Side-chain substitutions in a minibinder against a DinB-like protein

An arginine stands out among the mostly hydrophobic side chains of a helical surface on the target, a DinB-like domain-containing protein from Actinomycetes. Against this surface lie two helices of a 69-residue minibinder. The structures and binding effects described here are computed, so they are plausible estimates and have not been measured.

Target sequence, possibly a single domain: MTGRTDITAGYGRACAELEGVLSRARDAELRERSAGTRWTNEELLFHMAFGYMVVRTLLPLVKLFGHLPPLFNNAFARLFNAGIRPFDWVNYWGSRAAARVYNRHRMARKLRRLTTTLAARLEKESEEFLALRMAFPTRWDPFFDAVMTVADVYAYPTLHFDFHARQLSFPFDTDG

Starting binder: SREEKIKEIKKLAKAFYEDAIEYLKIFQKIVMGPPGDFEKYDKQRKKVLKRMEKKQIRIMKLLQEIENE

Modelled complex:
Amino acid sequence: MTGRTDITAGYGRACAELEGVLSRARDAELRERSAGTRWTNEELLFHMAFGYMVVRTLLPLVKLFGHLPPLFNNAFARLFNAGIRPFDWVNYWGSRAAARVYNRHRMARKLRRLTTTLAARLEKESEEFLALRMAFPTRWDPFFDAVMTVADVYAYPTLHFDFHARQLSFPFDTDG
Amino acid sequence: SREEKIKEIKKLAKAFYEDAIEYLKIFQKIVMGPPGDFEKYDKQRKKVLKRMEKKQIRIMKLLQEIENE
Repeated sequence: MTGRTDITAGYGRACAELEGVLSRARDAELRERSAGTRWTNEELLFHMAFGYMVVRTLLPLVKLFGHLPPLFNNAFARLFNAGIRPFDWVNYWGSRAAARVYNRHRMARKLRRLTTTLAARLEKESEEFLALRMAFPTRWDPFFDAVMTVADVYAYPTLHFDFHARQLSFPFDTDG
Repeated sequence: SREEKIKEIKKLAKAFYEDAIEYLKIFQKIVMGPPGDFEKYDKQRKKVLKRMEKKQIRIMKLLQEIENE
């Protein structure tokens, strides 16, 4: 569904939105609790960028499994589902720890580097590989389907970003 | 022989899977670690990836040889 131009545009928008939010936010707002999560707004903002790091780091692994027979693809999904329970604790505590280490400027710069890397990788991907369907671990994230294309994986972190942006508990934009 | 190639594929698949587990452990350290350690762990990640690439190529070559038998 989503083409590579739409995916790349989404990366640029997410990067600009994070930069804008961080430039406008007061420290008090960043320390407030986000809506409906256990994270502060600052921690949630880092978690929004975290999805890009996940995809950037895991895509090479996805590519290796995708170039093996279907039996190996099924093993990929089982590997993630079996070994991912510890990631729930890492995801929560990692977001909290990272927010204390990555200040707002480092966070924005990190996302810009991640999205630049992902866009460059996406540009090089063949259409055949982007259409490749893979079994995916549905227990990681409600935005994961049981079967996803590689293109869907590239699109995922922006969907994740946008979902969590709605949970910020301070005004997003004063220009309605 | 075909049987010897199948046995080697099974060994390579097991080692590939073990490398994938190591890859995920390094990913965890990248996520949880201090920013200054990123380059250290990213280098380790690339080394594991390269070992996996070699195994993937070898597995596909053996499978092709079996098909061409």

Each variant makes substitutions in the incumbent, the best binder so far, and is compared with it. They come in pairs, so an outcome belongs to both together.

A13Y/Y23L is predicted to impair binding greatly. Binder Tyr13 keeps alanine's contact with target Phe72 and adds Ala75. Leu23 still rests on target Leu61, but has no hydroxyl to bond to the backbone of Thr57, and binder Asp42 loses its salt bridge to target Arg56. These losses may outweigh the added packing.

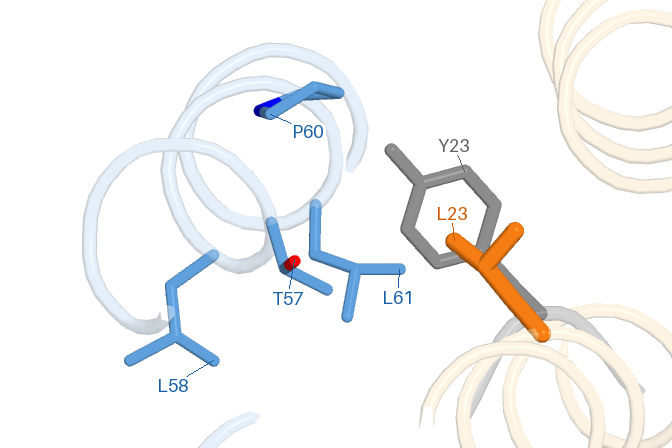
Y23L near target Thr57 and Leu61, with the old side chain gray, the new one orange and target residues blue. These views use one predicted model apiece and draw its polar contacts as dashes; the description keeps to bonds found in a majority of the models.

With A20P/M32F, predicted binding is weaker. Binder Phe32 reaches target Val90, Gly94 and Ala98, where methionine had no steady partner, and Pro20 adds target Phe80 to alanine's contact with Phe65. Proline, however, probably distorts the first helix, and nearby binder Leu24 leaves target Leu61 and Leu79.

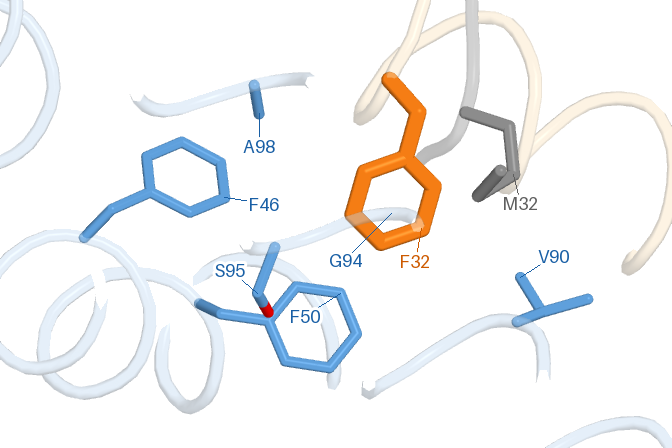
M32F beside target Val90, Gly94 and Ala98.

F16P/F27N also weakens the modelled interaction. Of target Phe65, Leu68 and Phe72, binder position 16 retains only Phe65, while position 27 keeps Thr57 but releases Val54 and Leu58. Neither proline nor a small polar amide seems able to cover this greasy surface as the rings do.

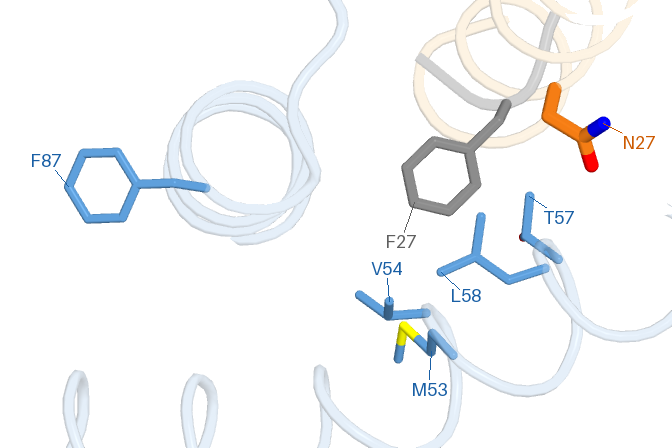
F27N with target Val54, Thr57 and Leu58.

For D42W/M52W, predicted binding is far weaker, and no reliable bound arrangement emerges. The substitutions remove the aspartate paired with target Arg56 and the flexible methionine lying on target Leu61 and Leu64. The rigid indoles may simply not fit.

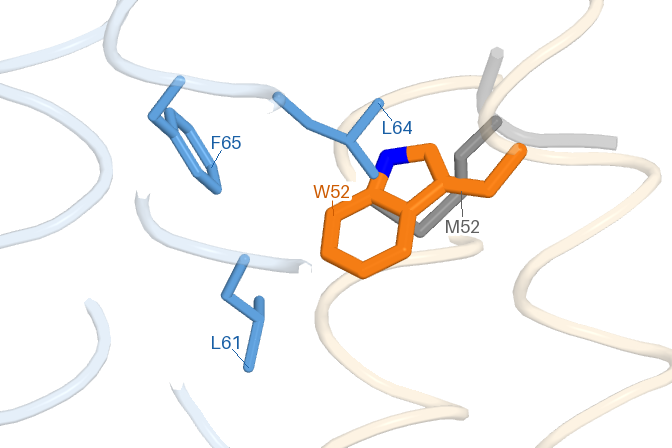
M52W near target Leu61, Leu64 and Phe65.

F38R/Q56M is predicted to impair binding severely, leaving the binder's placement uncertain. Binder Phe38 only grazes target Arg56, and an arginine there could repel it. Methionine at binder position 56 could preserve glutamine's packing on target Leu68, but not its hydrogen bond to the backbone of His67.

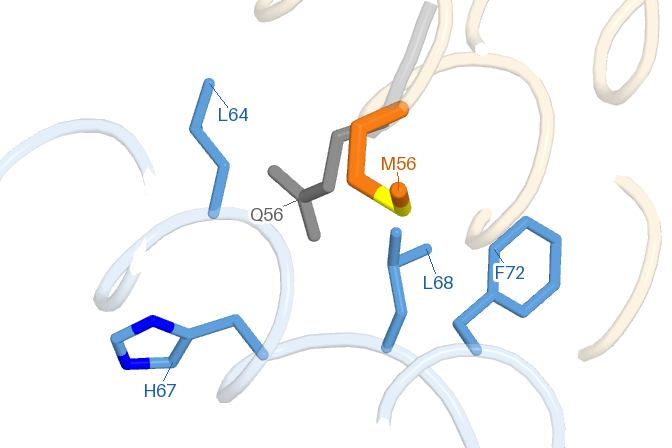
Q56M, overlaid on the earlier design's pose, near target His67 and Leu68.

The modelled interaction gets much weaker with L24W/Q56M, again without a trustworthy complex. Besides giving up the same hydrogen bond, this variant puts a bulky indole where binder Leu24 nestles among target Leu61, Leu79 and Phe80, possibly crowding them.

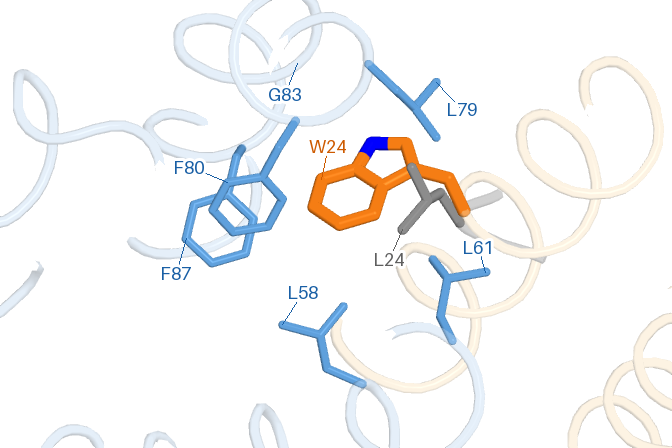
L24W among target Leu61, Leu79 and Phe80.

F16H/I59A makes predicted binding far weaker, and the model cannot place the binder with confidence. Binder Phe16 and Ile59 both cover target Leu68 and Phe72, so a more polar ring and a methyl group presumably strip this patch from both helices at once.

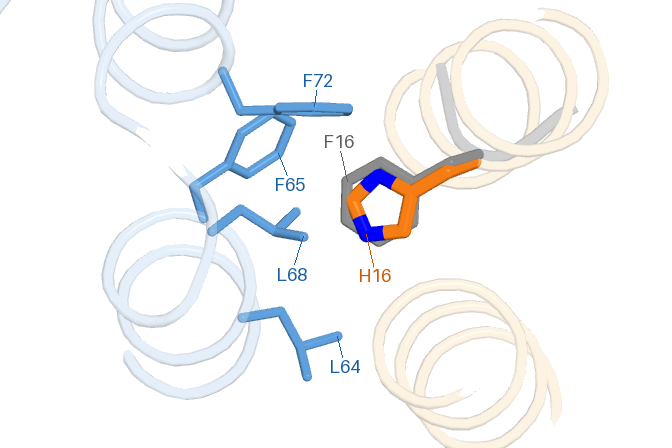
F16H, overlaid on the earlier design's pose, beside target Phe65, Leu68 and Phe72.

A13S/Q56R is predicted to improve binding. Binder Ser13 touches target Phe72 as alanine does. The binder's new Arg56 packs along target Leu64, His67 and Leu68, where glutamine packs only on Leu68, although glutamine's backbone hydrogen bond is not seen here. The longer side chain plausibly covers more of this helix end. Both substitutions enter the incumbent.

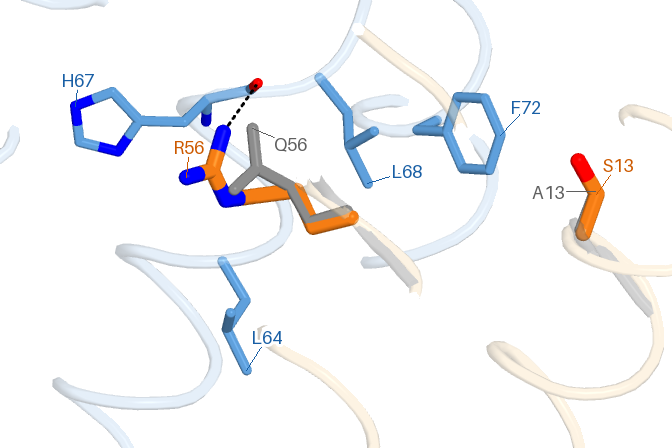
Q56R and A13S with target Leu64, His67, Leu68 and Phe72.

With Y23V/F38E, the modelled interaction gets stronger. Binder Val23 keeps target Leu61 while surrendering tyrosine's packing and hydrogen bond at Thr57, so that bond appears dispensable. Glu38 replaces a scarcely engaged ring and forms salt bridges with target Lys110 and Arg113, suggesting that an acid suits this basic region. The pair is carried forward.

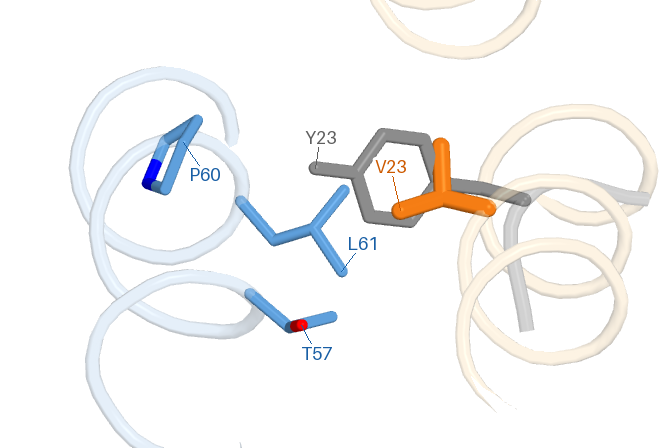
Y23V next to target Thr57, Pro60 and Leu61.

Predicted binding is weaker for V23Y/R56K. Binder Tyr23 recovers its bond to target Thr57. Lys56 lies on target Leu64 and Leu68 but misses His67, which the incumbent's arginine both packs against and hydrogen-bonds through the backbone. Lysine's matching charge seems insufficient, though the returning tyrosine may share the blame.

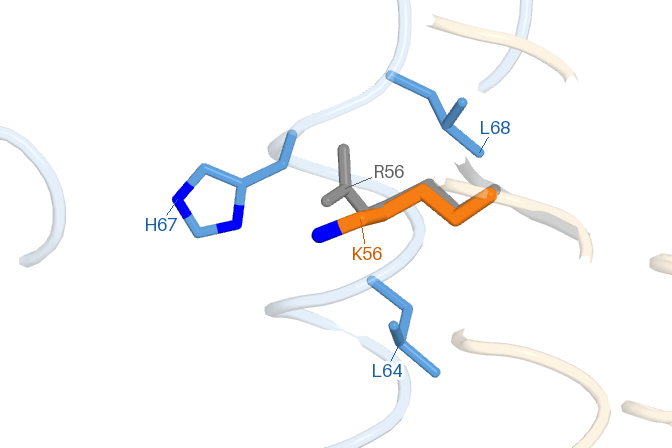
R56K beside target Leu64, His67 and Leu68.

L24A/D42L strengthens the modelled interaction. Binder Leu24 packs on target Phe80 and Trp140, whereas alanine only brushes Phe80. Leu42 trades a salt bridge with target Arg56 for packing against it, and binder Glu38 takes over the charge pairing while binder Arg45 bonds to that residue's backbone. This rearrangement may explain the gain, but alanine's contacts offer no explanation. The variant becomes the incumbent.

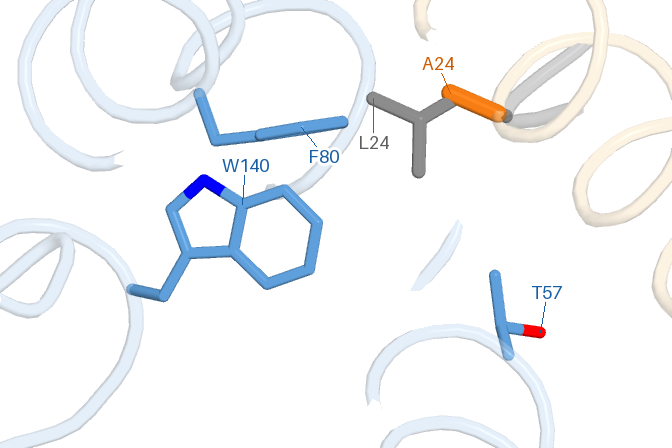
L24A with target Thr57, Phe80 and Trp140.

F16Y/A20L is predicted to impair binding greatly. Binder Tyr16 exchanges packing on target Leu64 for a bond to its backbone, and Leu20 extends beyond target Phe65 to Leu61, Leu79 and Phe80. Elsewhere, binder Arg56 loses its hydrogen bond to target His67 and binder Met32 leaves target Gly94, so the extra bulk may be wedging the partners apart.

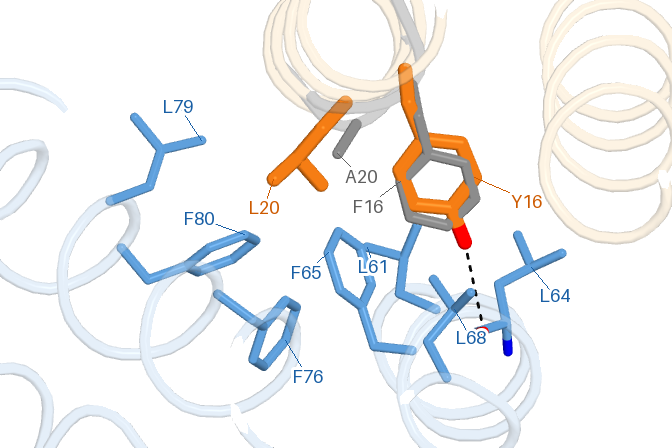
A20L and F16Y among target Leu61, Leu64, Phe65, Leu68, Leu79 and Phe80.

M52V/R56Q leaves predicted binding much weaker. Binder Val52 touches target Leu64 but no longer Leu61, and Gln56 keeps only target Leu68, losing Leu64 and His67. Binder Met60 also parts from target Pro69. The second helix apparently needs more reach than these shorter side chains provide.

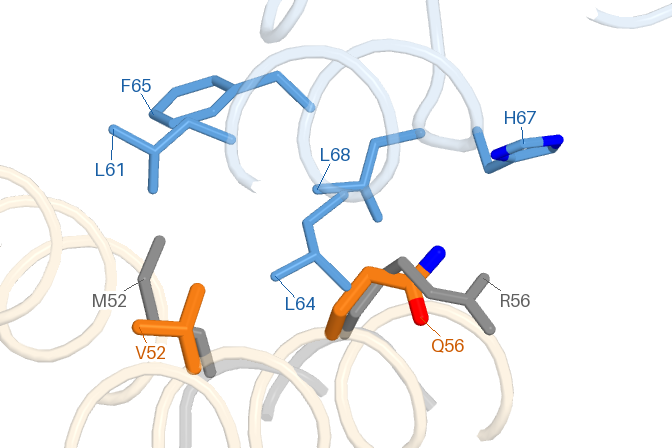
R56Q and M52V near target Leu61, Leu64, His67 and Leu68.

The modelled interaction gets far weaker with A20I/I59R, and no dependable binding mode is found. A branched side chain replaces the methyl facing target Phe65, and a charge replaces the isoleucine on target Leu68 and Phe72. Crowding, charge burial or both could be responsible.

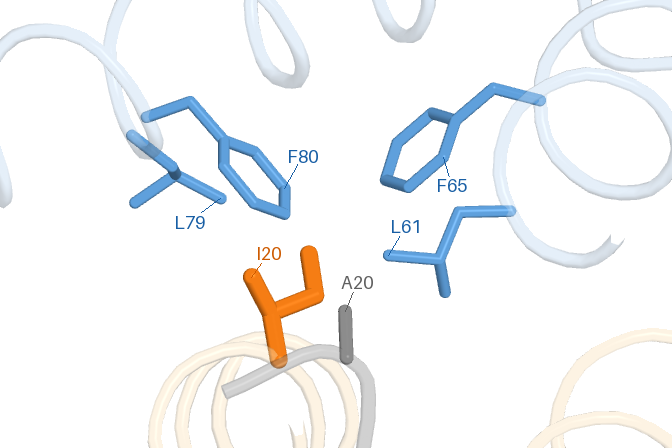
A20I facing target Leu61, Phe65, Leu79 and Phe80.

Y17N/P35I leaves predicted binding essentially unchanged. Binder Asn17 touches target Leu79 instead of tyrosine's Phe65, Phe72 and Ala75, while Ile35 meets target Val101 and Tyr102 as proline does. Binder Ile9 and Leu63 pick up target Phe72, perhaps compensating for the lost ring. The incumbent stays.

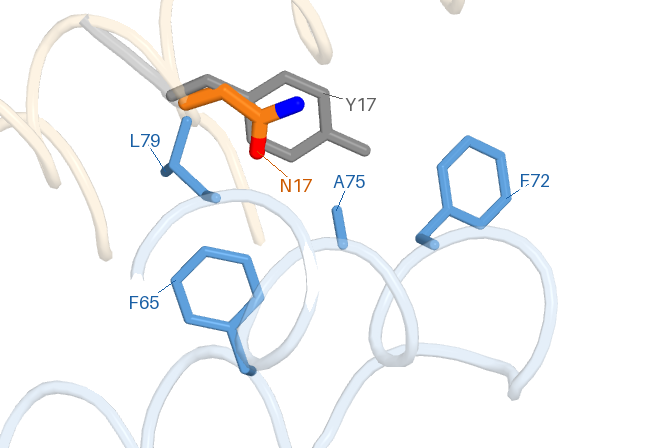
Y17N with target Phe65, Phe72, Ala75 and Leu79.

For F27Y/R56H, predicted binding is much weaker. Binder Tyr27 retains target Met53, Val54 and Thr57 but swaps Phe50 for Phe87. His56 still packs on target Leu64 and Leu68, but abandons His67 and bonds to the backbone of Leu64 instead. A hydroxyl in a hydrophobic patch and a shorter reach at position 56 are both plausible costs.

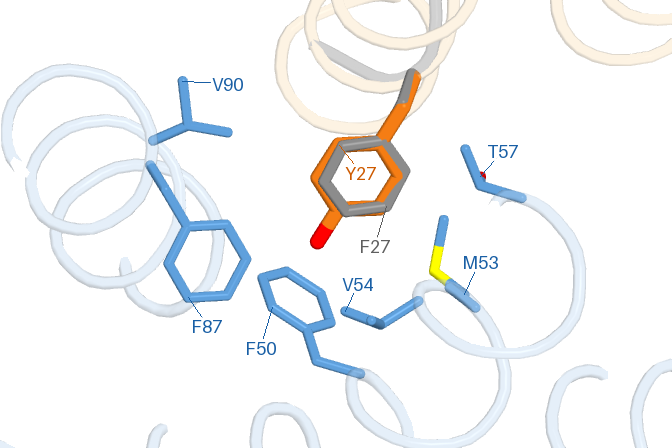
F27Y among target Phe50, Met53, Val54, Thr57 and Phe87.

E38P/I59A is predicted to impair binding severely, with the geometry of the complex left in doubt. Proline cannot form the glutamate's salt bridges to target Arg56 and Lys110, and alanine is probably too short to replace isoleucine on target Leu68 and Phe72.

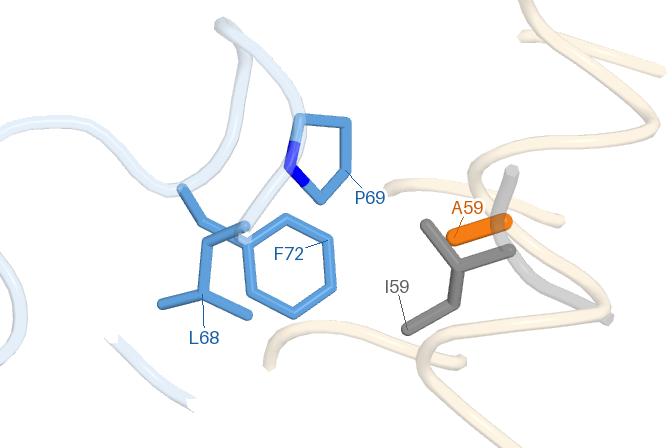
I59A near target Leu68, Pro69 and Phe72.

With V23Y/E38F, the modelled interaction gets much weaker. Binder Tyr23 regains its bond to target Thr57, but Phe38 finds no lasting partner in place of the salt bridges. Binder Pro35 leaves target Val101 and Tyr102, and binder Leu42 leaves target Arg56, suggesting that the glutamate helps hold this end of the helix down.

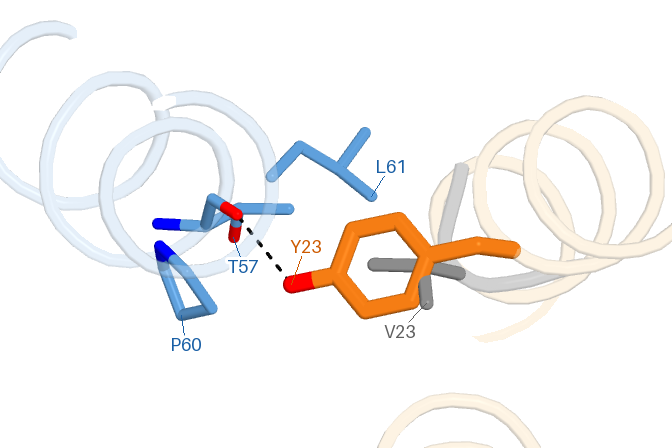
V23Y beside target Thr57, Pro60 and Leu61.

The best design overall carries A13S/Y23V/L24A/F38E/D42L/Q56R. Its predicted binding is far stronger than that of the starting binder, and its interface is modelled with confidence.

Final binder: SREEKIKEIKKLSKAFYEDAIEVAKIFQKIVMGPPGDEEKYLKQRKKVLKRMEKKRIRIMKLLQEIENE

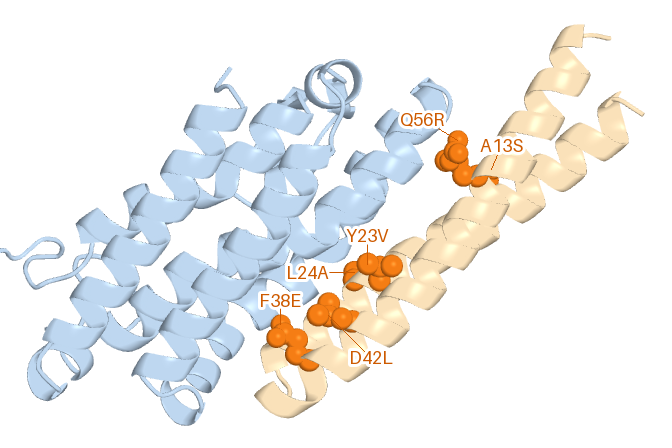
The whole final complex, with the target pale blue, the binder pale orange and side chains that differ from the start as orange spheres.

Although no substitution is tested alone, the predictions favor a hydrophobic core with charged side chains at its ends. On the binder's first helix, they favor Phe16 against target Leu64, Phe65 and Leu68, and Phe27 against target Phe50, Met53, Val54 and Thr57, with small residues at positions 13, 20, 23 and 24. On the second, they favor Met52 on target Leu61 and Leu64, Ile59 on target Leu68 and Phe72, and a long arginine at position 56 reaching target His67. An acid at binder position 38, accompanied by Leu42, suits the region around target Arg56 and Lys110. Binder positions 17 and 35 appear more tolerant.

The predictions argue against proline within the first helix, extra bulk at binder positions 20, 24 and 52, and shorter or more polar replacements for Phe16, Phe27 and Ile59. They also disfavor giving up the binder's Glu38 or Arg56, even when a new hydrogen bond forms in return.